Biochemist: The target is the PRC barrel domain of ribosome maturation factor RimM from Ligilactobacillus salivarius.

Target sequence: DGNYYHHQIIGLDVFSEDNNYIGVIKEIMSPGANDVWVVKRKGSSDLLLPAIKDVIKKIDLEQNKVIIELLDGL

Starting binder: QLFEFDDELKEKLEELVKNKESIKFDSAKDALAYVMEYGEKNGIPIQYAAMDKEDGSVAAVLYDGVFFYIRKISEDSEKVELFKIEQ

Predicted complex (target, then binder):
């Protein structure tokens, strides 16, 4: 299927759909039905991303990156 | 516009929860599971969430404007408390 091992996801560089760099995935938490990807950001708090299709848009292991959608919320 | 859980937001959250009741959990993982289950039950996914690198406290906001704040109850325990803040 489309599942990924945690070691394939940890260490991926995280980019927005506008191709702006956000950080690197340092950890995966499994608090319930969906995983949470923890993104280390330079000089900022860790970003917690639910690993769902609304958030995770593309995973490109060859380029070592993942594309996410950041929604305007605040 | 990236969500930022900085010192300013943390001070605001600390003031907002000062006299509020909390839900206690054995761990941050359990508290986070509660937030995710809340979002799933209500069809309102987490919009943003971030964790303070220094003490592991978490701020999460959902699409309906509900805000959750999770912090350790004490320095020597993994137990946390969760505050629900409605806007």
């Amino acid at each position: 299927d489309g599942n990924y091992y945690h070691h394939q996801i940890i260490g991926l560089d995280v980019f927005s759909e506008d191709n702006n760099y956000i950080g690197v995935i340092k950890e995966i938490m499994s608090p319930g039905a969906n995983d949470v990807w923890v993104v280390k950001r330079k000089g900022s708090s860790d970003l917690l991303l639910p690993a769902i299709k609304d958030v995770i848009k593309k995973i490109d292991l060859e380029q070592n990156k993942v594309i996410i959608e950041l929604l305007d919320g605040l | 516009q990236l969500f930022e859980f900085d010192d300013e937001l943390k001070e605001k959250l600390e003031e907002l929860v000062k006299n509020k009741e909390s839900i206690k959990f054995d761990s941050a993982k359990d508290a986070l599971a509660y937030v995710m289950e809340y979002g799933e039950k209500n069809g309102i996914p987490i919009q943003y969430a971030a964790m303070d690198k220094e003490d592991g406290s978490v701020a999460a906001v959902l699409y309906d404007g509900v805000f959750f704040y999770i912090r350790k109850i004490s320095e020597d325990s993994e137990k946390v408390e969760l505050f629900k803040i409605e806007q």

Every structure and outcome here is computed, and none comes from measurement.

What happens with the binder loop replacements Q1->F, F3->D and E4->S?

Structural biologist: The starting binder has no reliable placement on the target, so these residues have no assignable contacts. The mutant scores about level with it and is just as hard to place. The start remains the incumbent.

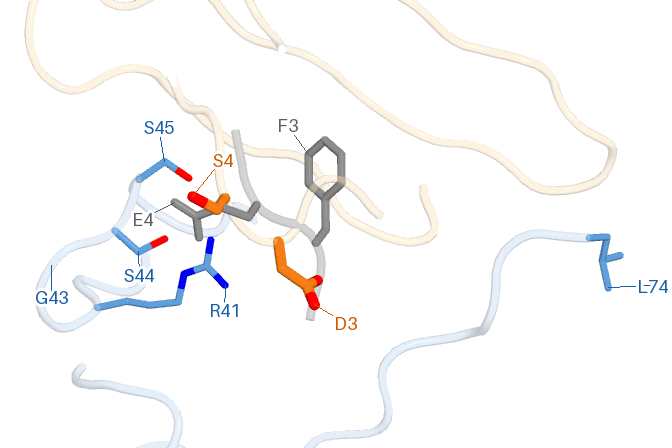
Binder F3->D and E4->S near target R41, S44 and S45, with old side chains gray, new ones orange and target residues blue. Dashes in these pictures mark polar contacts in a single prediction; only those that persist from model to model count as bonds in the text.

Biochemist: What about L2->Y and I46->V in the binder's loops, with A49->W in strand 2?

Structural biologist: Again the old contacts are unknown. This mutant scores below the incumbent and is dropped. It has no settled pose either, so contacts cannot explain why.

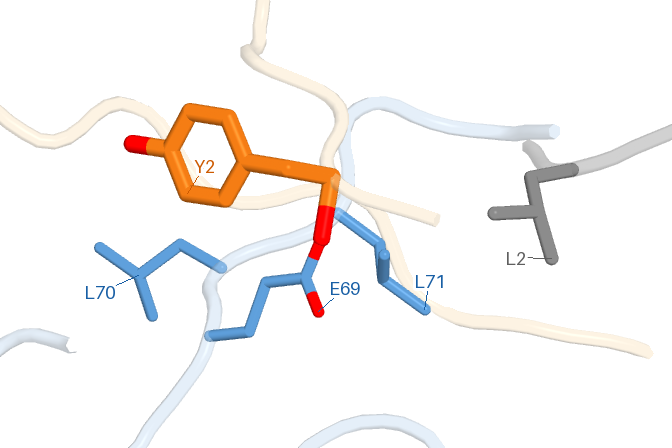
Binder L2->Y near target E69, L70 and L71, with the old binder laid onto the new pose.

Biochemist: And L2->I alone?

Structural biologist: This shifts a branch on a side chain with no known partners. The prediction is essentially unchanged, the placement stays uncertain, and the leucine is retained.

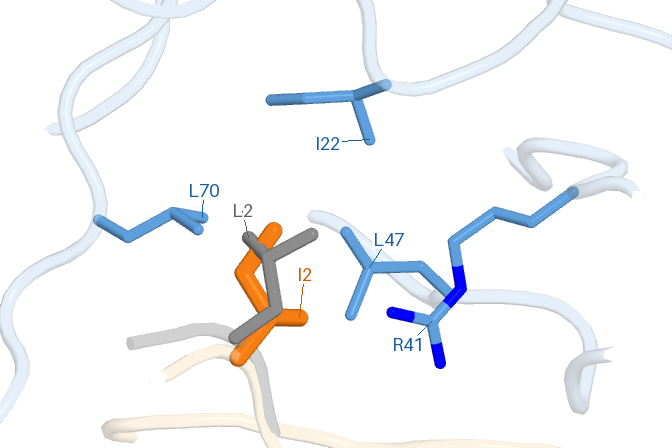
Binder L2->I near target I22, R41, L47 and L70.

Biochemist: How do the loop replacements E4->D and I44->L fare with A33->G in helix 2?

Structural biologist: None of the old residues has a dependable contact. The mutant is predicted to bind more tightly and becomes the incumbent. A defined pose appears, in which binder D4 rests against target S44 and hydrogen bonds to the backbone and side chain of target S45. Binder G33 grazes target P31, while binder L44 has no consistent partner. A short carboxylate plausibly suits this serine loop, but the credit belongs to the three replacements together.

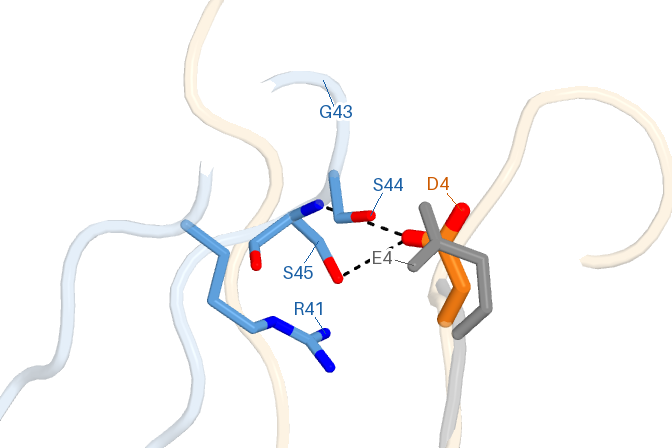
Binder E4->D beside target R41, G43, S44 and S45.

Biochemist: Suppose the binder now takes D4->V, K29->E and K53->E.

Structural biologist: D4 holds that serine loop, K29 in helix 2 lies against target S30 and P31, and loop residue K53 touches target S45 and bonds to the backbone of target R41 and S44. The set is computed to be roughly neutral and is not kept. V4 loses the hydrogen bonds, while E29 adds contact with target M29 and a bond to the backbone of target S30. E53 forms salt bridges with target K26 and K40 but sits near the like charge of target D46. Gains and losses may cancel.

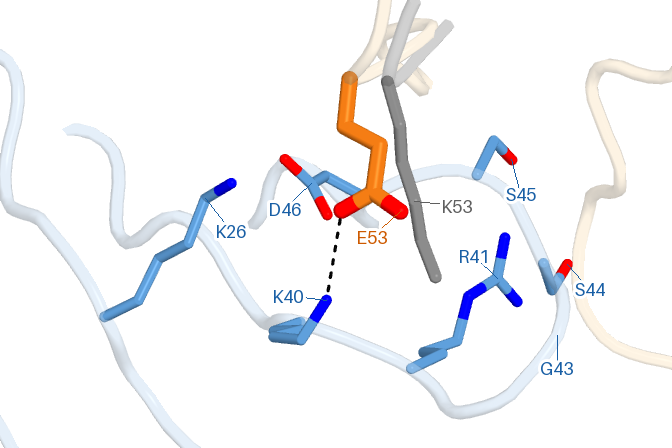
Binder K53->E among target K26, K40, R41, S44, S45 and D46.

Biochemist: What of I46->F and K53->P in the binder's loops, plus V61->L in strand 3?

Structural biologist: I46 leans on target P50, K53 makes the backbone bonds just described, and V61 has no lasting target contact. This mutant scores far above the incumbent and takes its place. F46 still meets target P50, P53 only brushes target S45 and D46, and L61 stays off the interface. Binder K29 gains target M29 and binder Y48 gains target L47, though binder V58 loses target L48. Aromatic rings stack well on proline, and P53 might stiffen its loop, but neither effect is isolated.

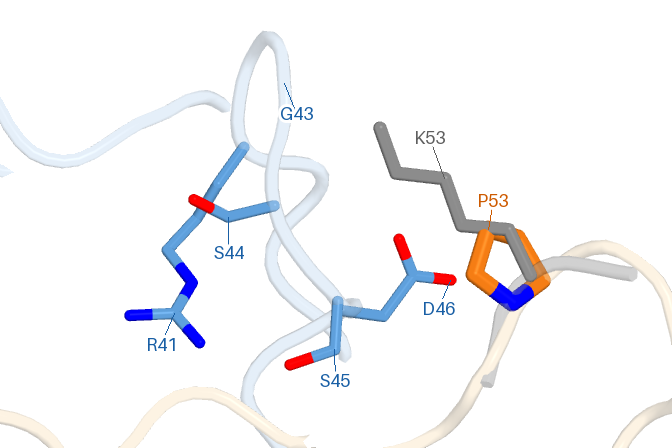
Binder K53->P beside target R41, S44, S45 and D46.

Biochemist: How about L2->I and F3->P, with M51->K in the binder's strand 2?

Structural biologist: L2 touches target I22 and L70, and the backbone of F3 bonds to target R41. M51 pairs backbones with target D46 and lies against both it and target L48. The combination is computed to be unfavorable, so the incumbent stands. I2 adds contact with target R41 and P3 keeps the backbone bond. K51 keeps the pairing but loses target L48, suggesting that a charged side chain is a poor substitute for methionine beside that leucine. The proline could also contribute.

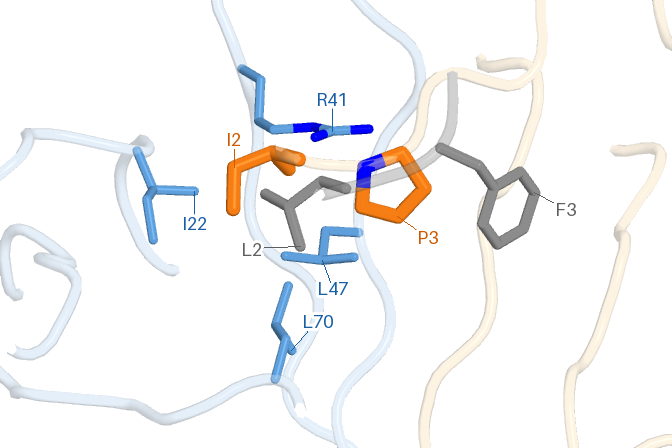
Binder L2->I and F3->P near target I22, R41, L47 and L70.

Biochemist: What does M36->H do by itself?

Structural biologist: M36, in the binder's helix 2, nestles against target P31, N34 and V36. The mutant is predicted to bind far more weakly, and methionine stays. Histidine loses target P31 and only skims N34 and V36. Binder K29 also loses target M29, and new contacts from binder Q1 and F3 do not compensate. This largely nonpolar patch probably needs a flexible, greasy side chain that a rigid polar ring cannot imitate.

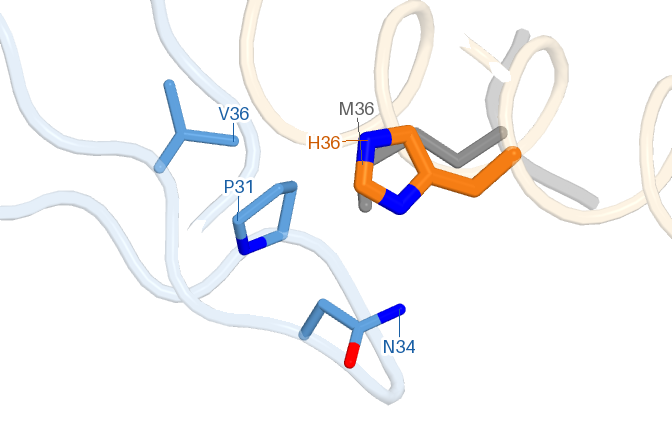
Binder M36->H with target P31, N34 and V36.

Biochemist: And Y63->W in the binder's strand 3?

Structural biologist: Y63 has no persistent target contact in this incumbent. The mutant scores about the same and is not adopted. Tryptophan reaches target L71 and binder F3 picks up target L74, while binder K29 loses target S30. The extra contact with the target's tail seems to bring little net benefit.

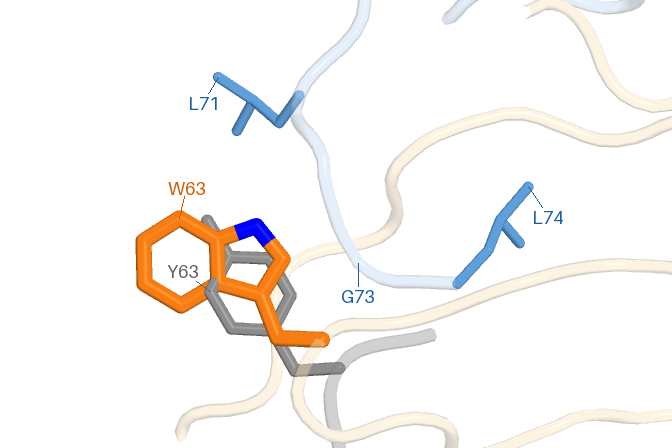
Binder Y63->W near target L71, G73 and L74.

Biochemist: What if D4->V comes with Y48->Q and M51->Y in the binder's strand 2?

Structural biologist: D4 engages target S44 and S45, Y48 covers target L47 and L70, and M51 lies on target D46 and L48. The set is computed to be strongly unfavorable and is discarded. V4 leaves the serines, and binder F5 loses its backbone bond to target S45. Q48 makes only glancing contacts with the target's leucines, whereas Y51 keeps methionine's partners. Lost hydrogen bonds and thinner hydrophobic cover are likely causes, though the tyrosine may matter too.

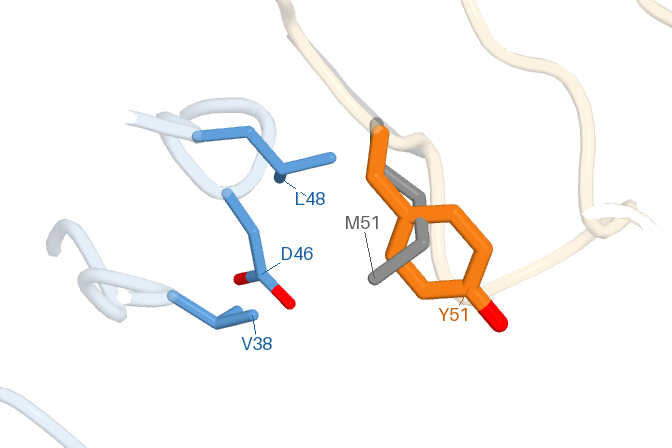
Binder M51->Y beside target V38, D46 and L48.

Biochemist: And M51->Y alongside Q47->M and Y63->F?

Structural biologist: Binder Q47, in strand 2, lightly touches target P50, L71, D72 and G73. M51 sits as before, and Y63 has no stable partner. This mutant scores far below the incumbent, which stays. M47 settles against target L71 through G73, F63 meets target G73, and Y51 retains target D46 and L48. However, binder D4 loses its hold on target S44 and S45. Both mutants carrying Y51 lose bonds to that loop, so the bulky ring may disturb it, although Y51 never appears alone.

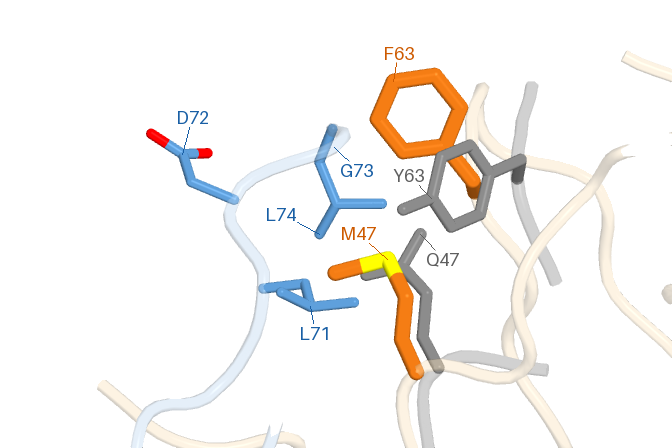
Binder Q47->M and Y63->F near target L71, D72, G73 and L74.

Biochemist: What comes of L2->N, F3->D and D4->T in the binder's opening loop?

Structural biologist: The old residues contact target I22 and L70, target R41, and the two target serines, respectively. The mutant is predicted to bind more weakly, with some doubt, and is not carried forward. D3 gains a salt bridge to target R41 and contact with target L70. But N2 leaves the hydrophobic patch and merely grazes target L74, while T4 bonds to target S44 instead of S45. The new charge pair may not repay those losses.

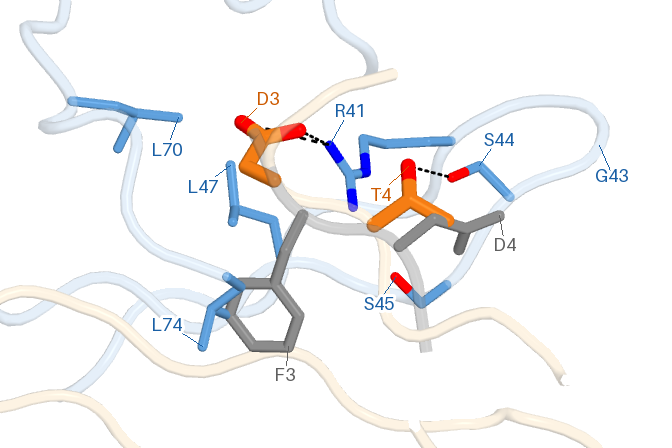
Binder F3->D and D4->T near target R41, S44, S45 and L70.

Biochemist: How does the binder respond to F3->Y, M51->K and P53->Y?

Structural biologist: F3 bonds through its backbone to target R41, M51 covers target D46 and L48, and P53 brushes target S45 and D46. The mutant scores below the incumbent and is set aside. Y3 adds contacts with target D72 through L74, and Y53 meets target S44, but K51 keeps only its backbone pairing. Binder D4 trades its bonds to target S45 for one to target S44 and a salt bridge with target R41. Lysine again gives up target L48, a plausible shared weakness of the K51 mutants.

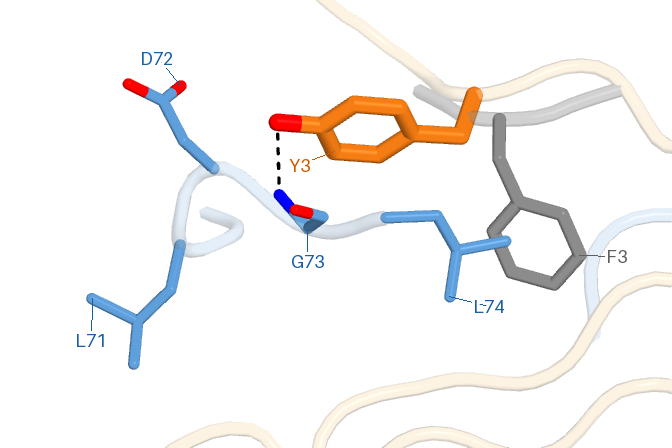
Binder F3->Y near target L71, D72, G73 and L74.

Biochemist: What does L2->I alone do in the present incumbent?

Structural biologist: Binder L2 rests on target I22 and L70. The replacement is computed to be favorable, giving a new incumbent. I2 keeps both partners and adds target L47, while binder Q47 and D64 gain hydrogen bonds to the backbone of target G73. Isoleucine's shape probably fits this hydrophobic cluster better. The same replacement is neutral in the starting binder, perhaps because there is no settled interface to refine. Its benefit here also points to F3->P or M51->K as the burden in their earlier combination with it.

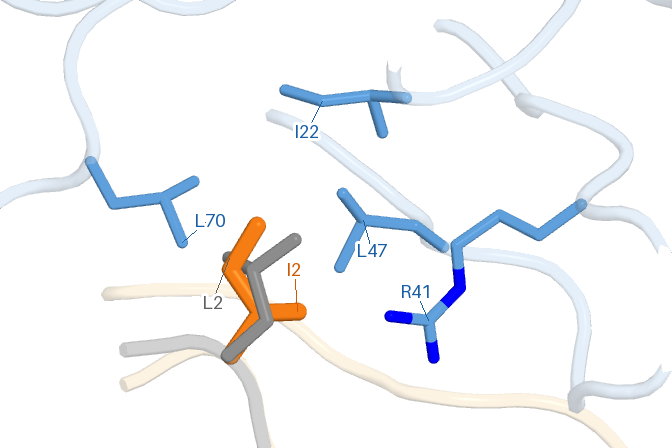
Binder L2->I among target I22, R41, L47 and L70.

Biochemist: And Y48->V in the binder's strand 2?

Structural biologist: Y48 now lies against target L47. With valine, the binder is predicted to bind more weakly, so tyrosine stays. V48 touches target L47 and L70, and hydrogen bonds appear elsewhere, including one from binder E40 to target N34. Yet binder Q47 loses its bond to target G73, and binder Y63 loses the contacts it has in this incumbent with target L71 and G73. The large ring may help hold the target's tail against the binder.

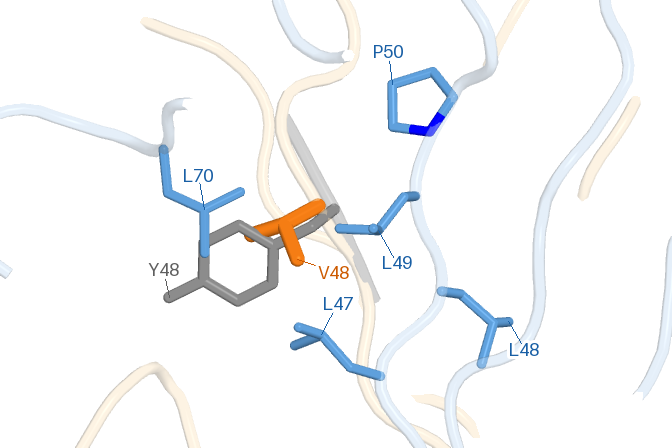
Binder Y48->V beside target L47, L48, L49, P50 and L70.

Biochemist: Which design comes out best overall?

Structural biologist: The one carrying L2->I, E4->D, A33->G, I44->L, I46->F, K53->P and V61->L. It scores far above the start, and its interface is predicted with confidence.

Final binder: QIFDFDDELKEKLEELVKNKESIKFDSAKDALGYVMEYGEKNGLPFQYAAMDPEDGSVAALLYDGVFFYIRKISEDSEKVELFKIEQ

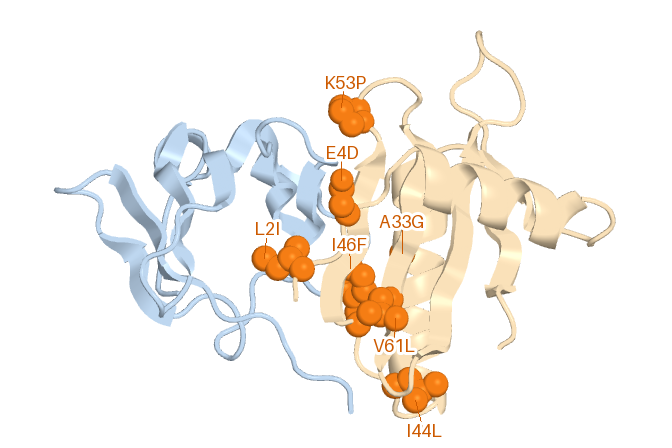
The final complex, with the target pale blue, the binder pale orange and side chains that differ from the start as orange spheres.

Biochemist: So what does this target want from a binder?

Structural biologist: The predictions favor a paired strand with hydrophobic side chains around it. Binder A49 and M51 pair backbones with target L48 and D46. Single replacements give the clearest preferences: isoleucine at binder position 2 for target I22, L47 and L70, methionine over histidine at 36 for target P31, N34 and V36, and tyrosine over valine at 48 beside target L47. Binder K29 and L32 extend the contact around target M29 and P31, while binder Q47, Y63 and D64 hold the target's tail around G73.

With less certainty, since they change only in groups, the predictions favor aspartate at binder position 4 for the target's serine loop, phenylalanine at 46 against target P50, methionine at 51 and proline at 53. They argue against combinations that put lysine or tyrosine at 51, or a polar amide at 48 and probably at 2. Added salt bridges or contacts with target L74 bring no predicted gain in mutants that give up established contacts elsewhere.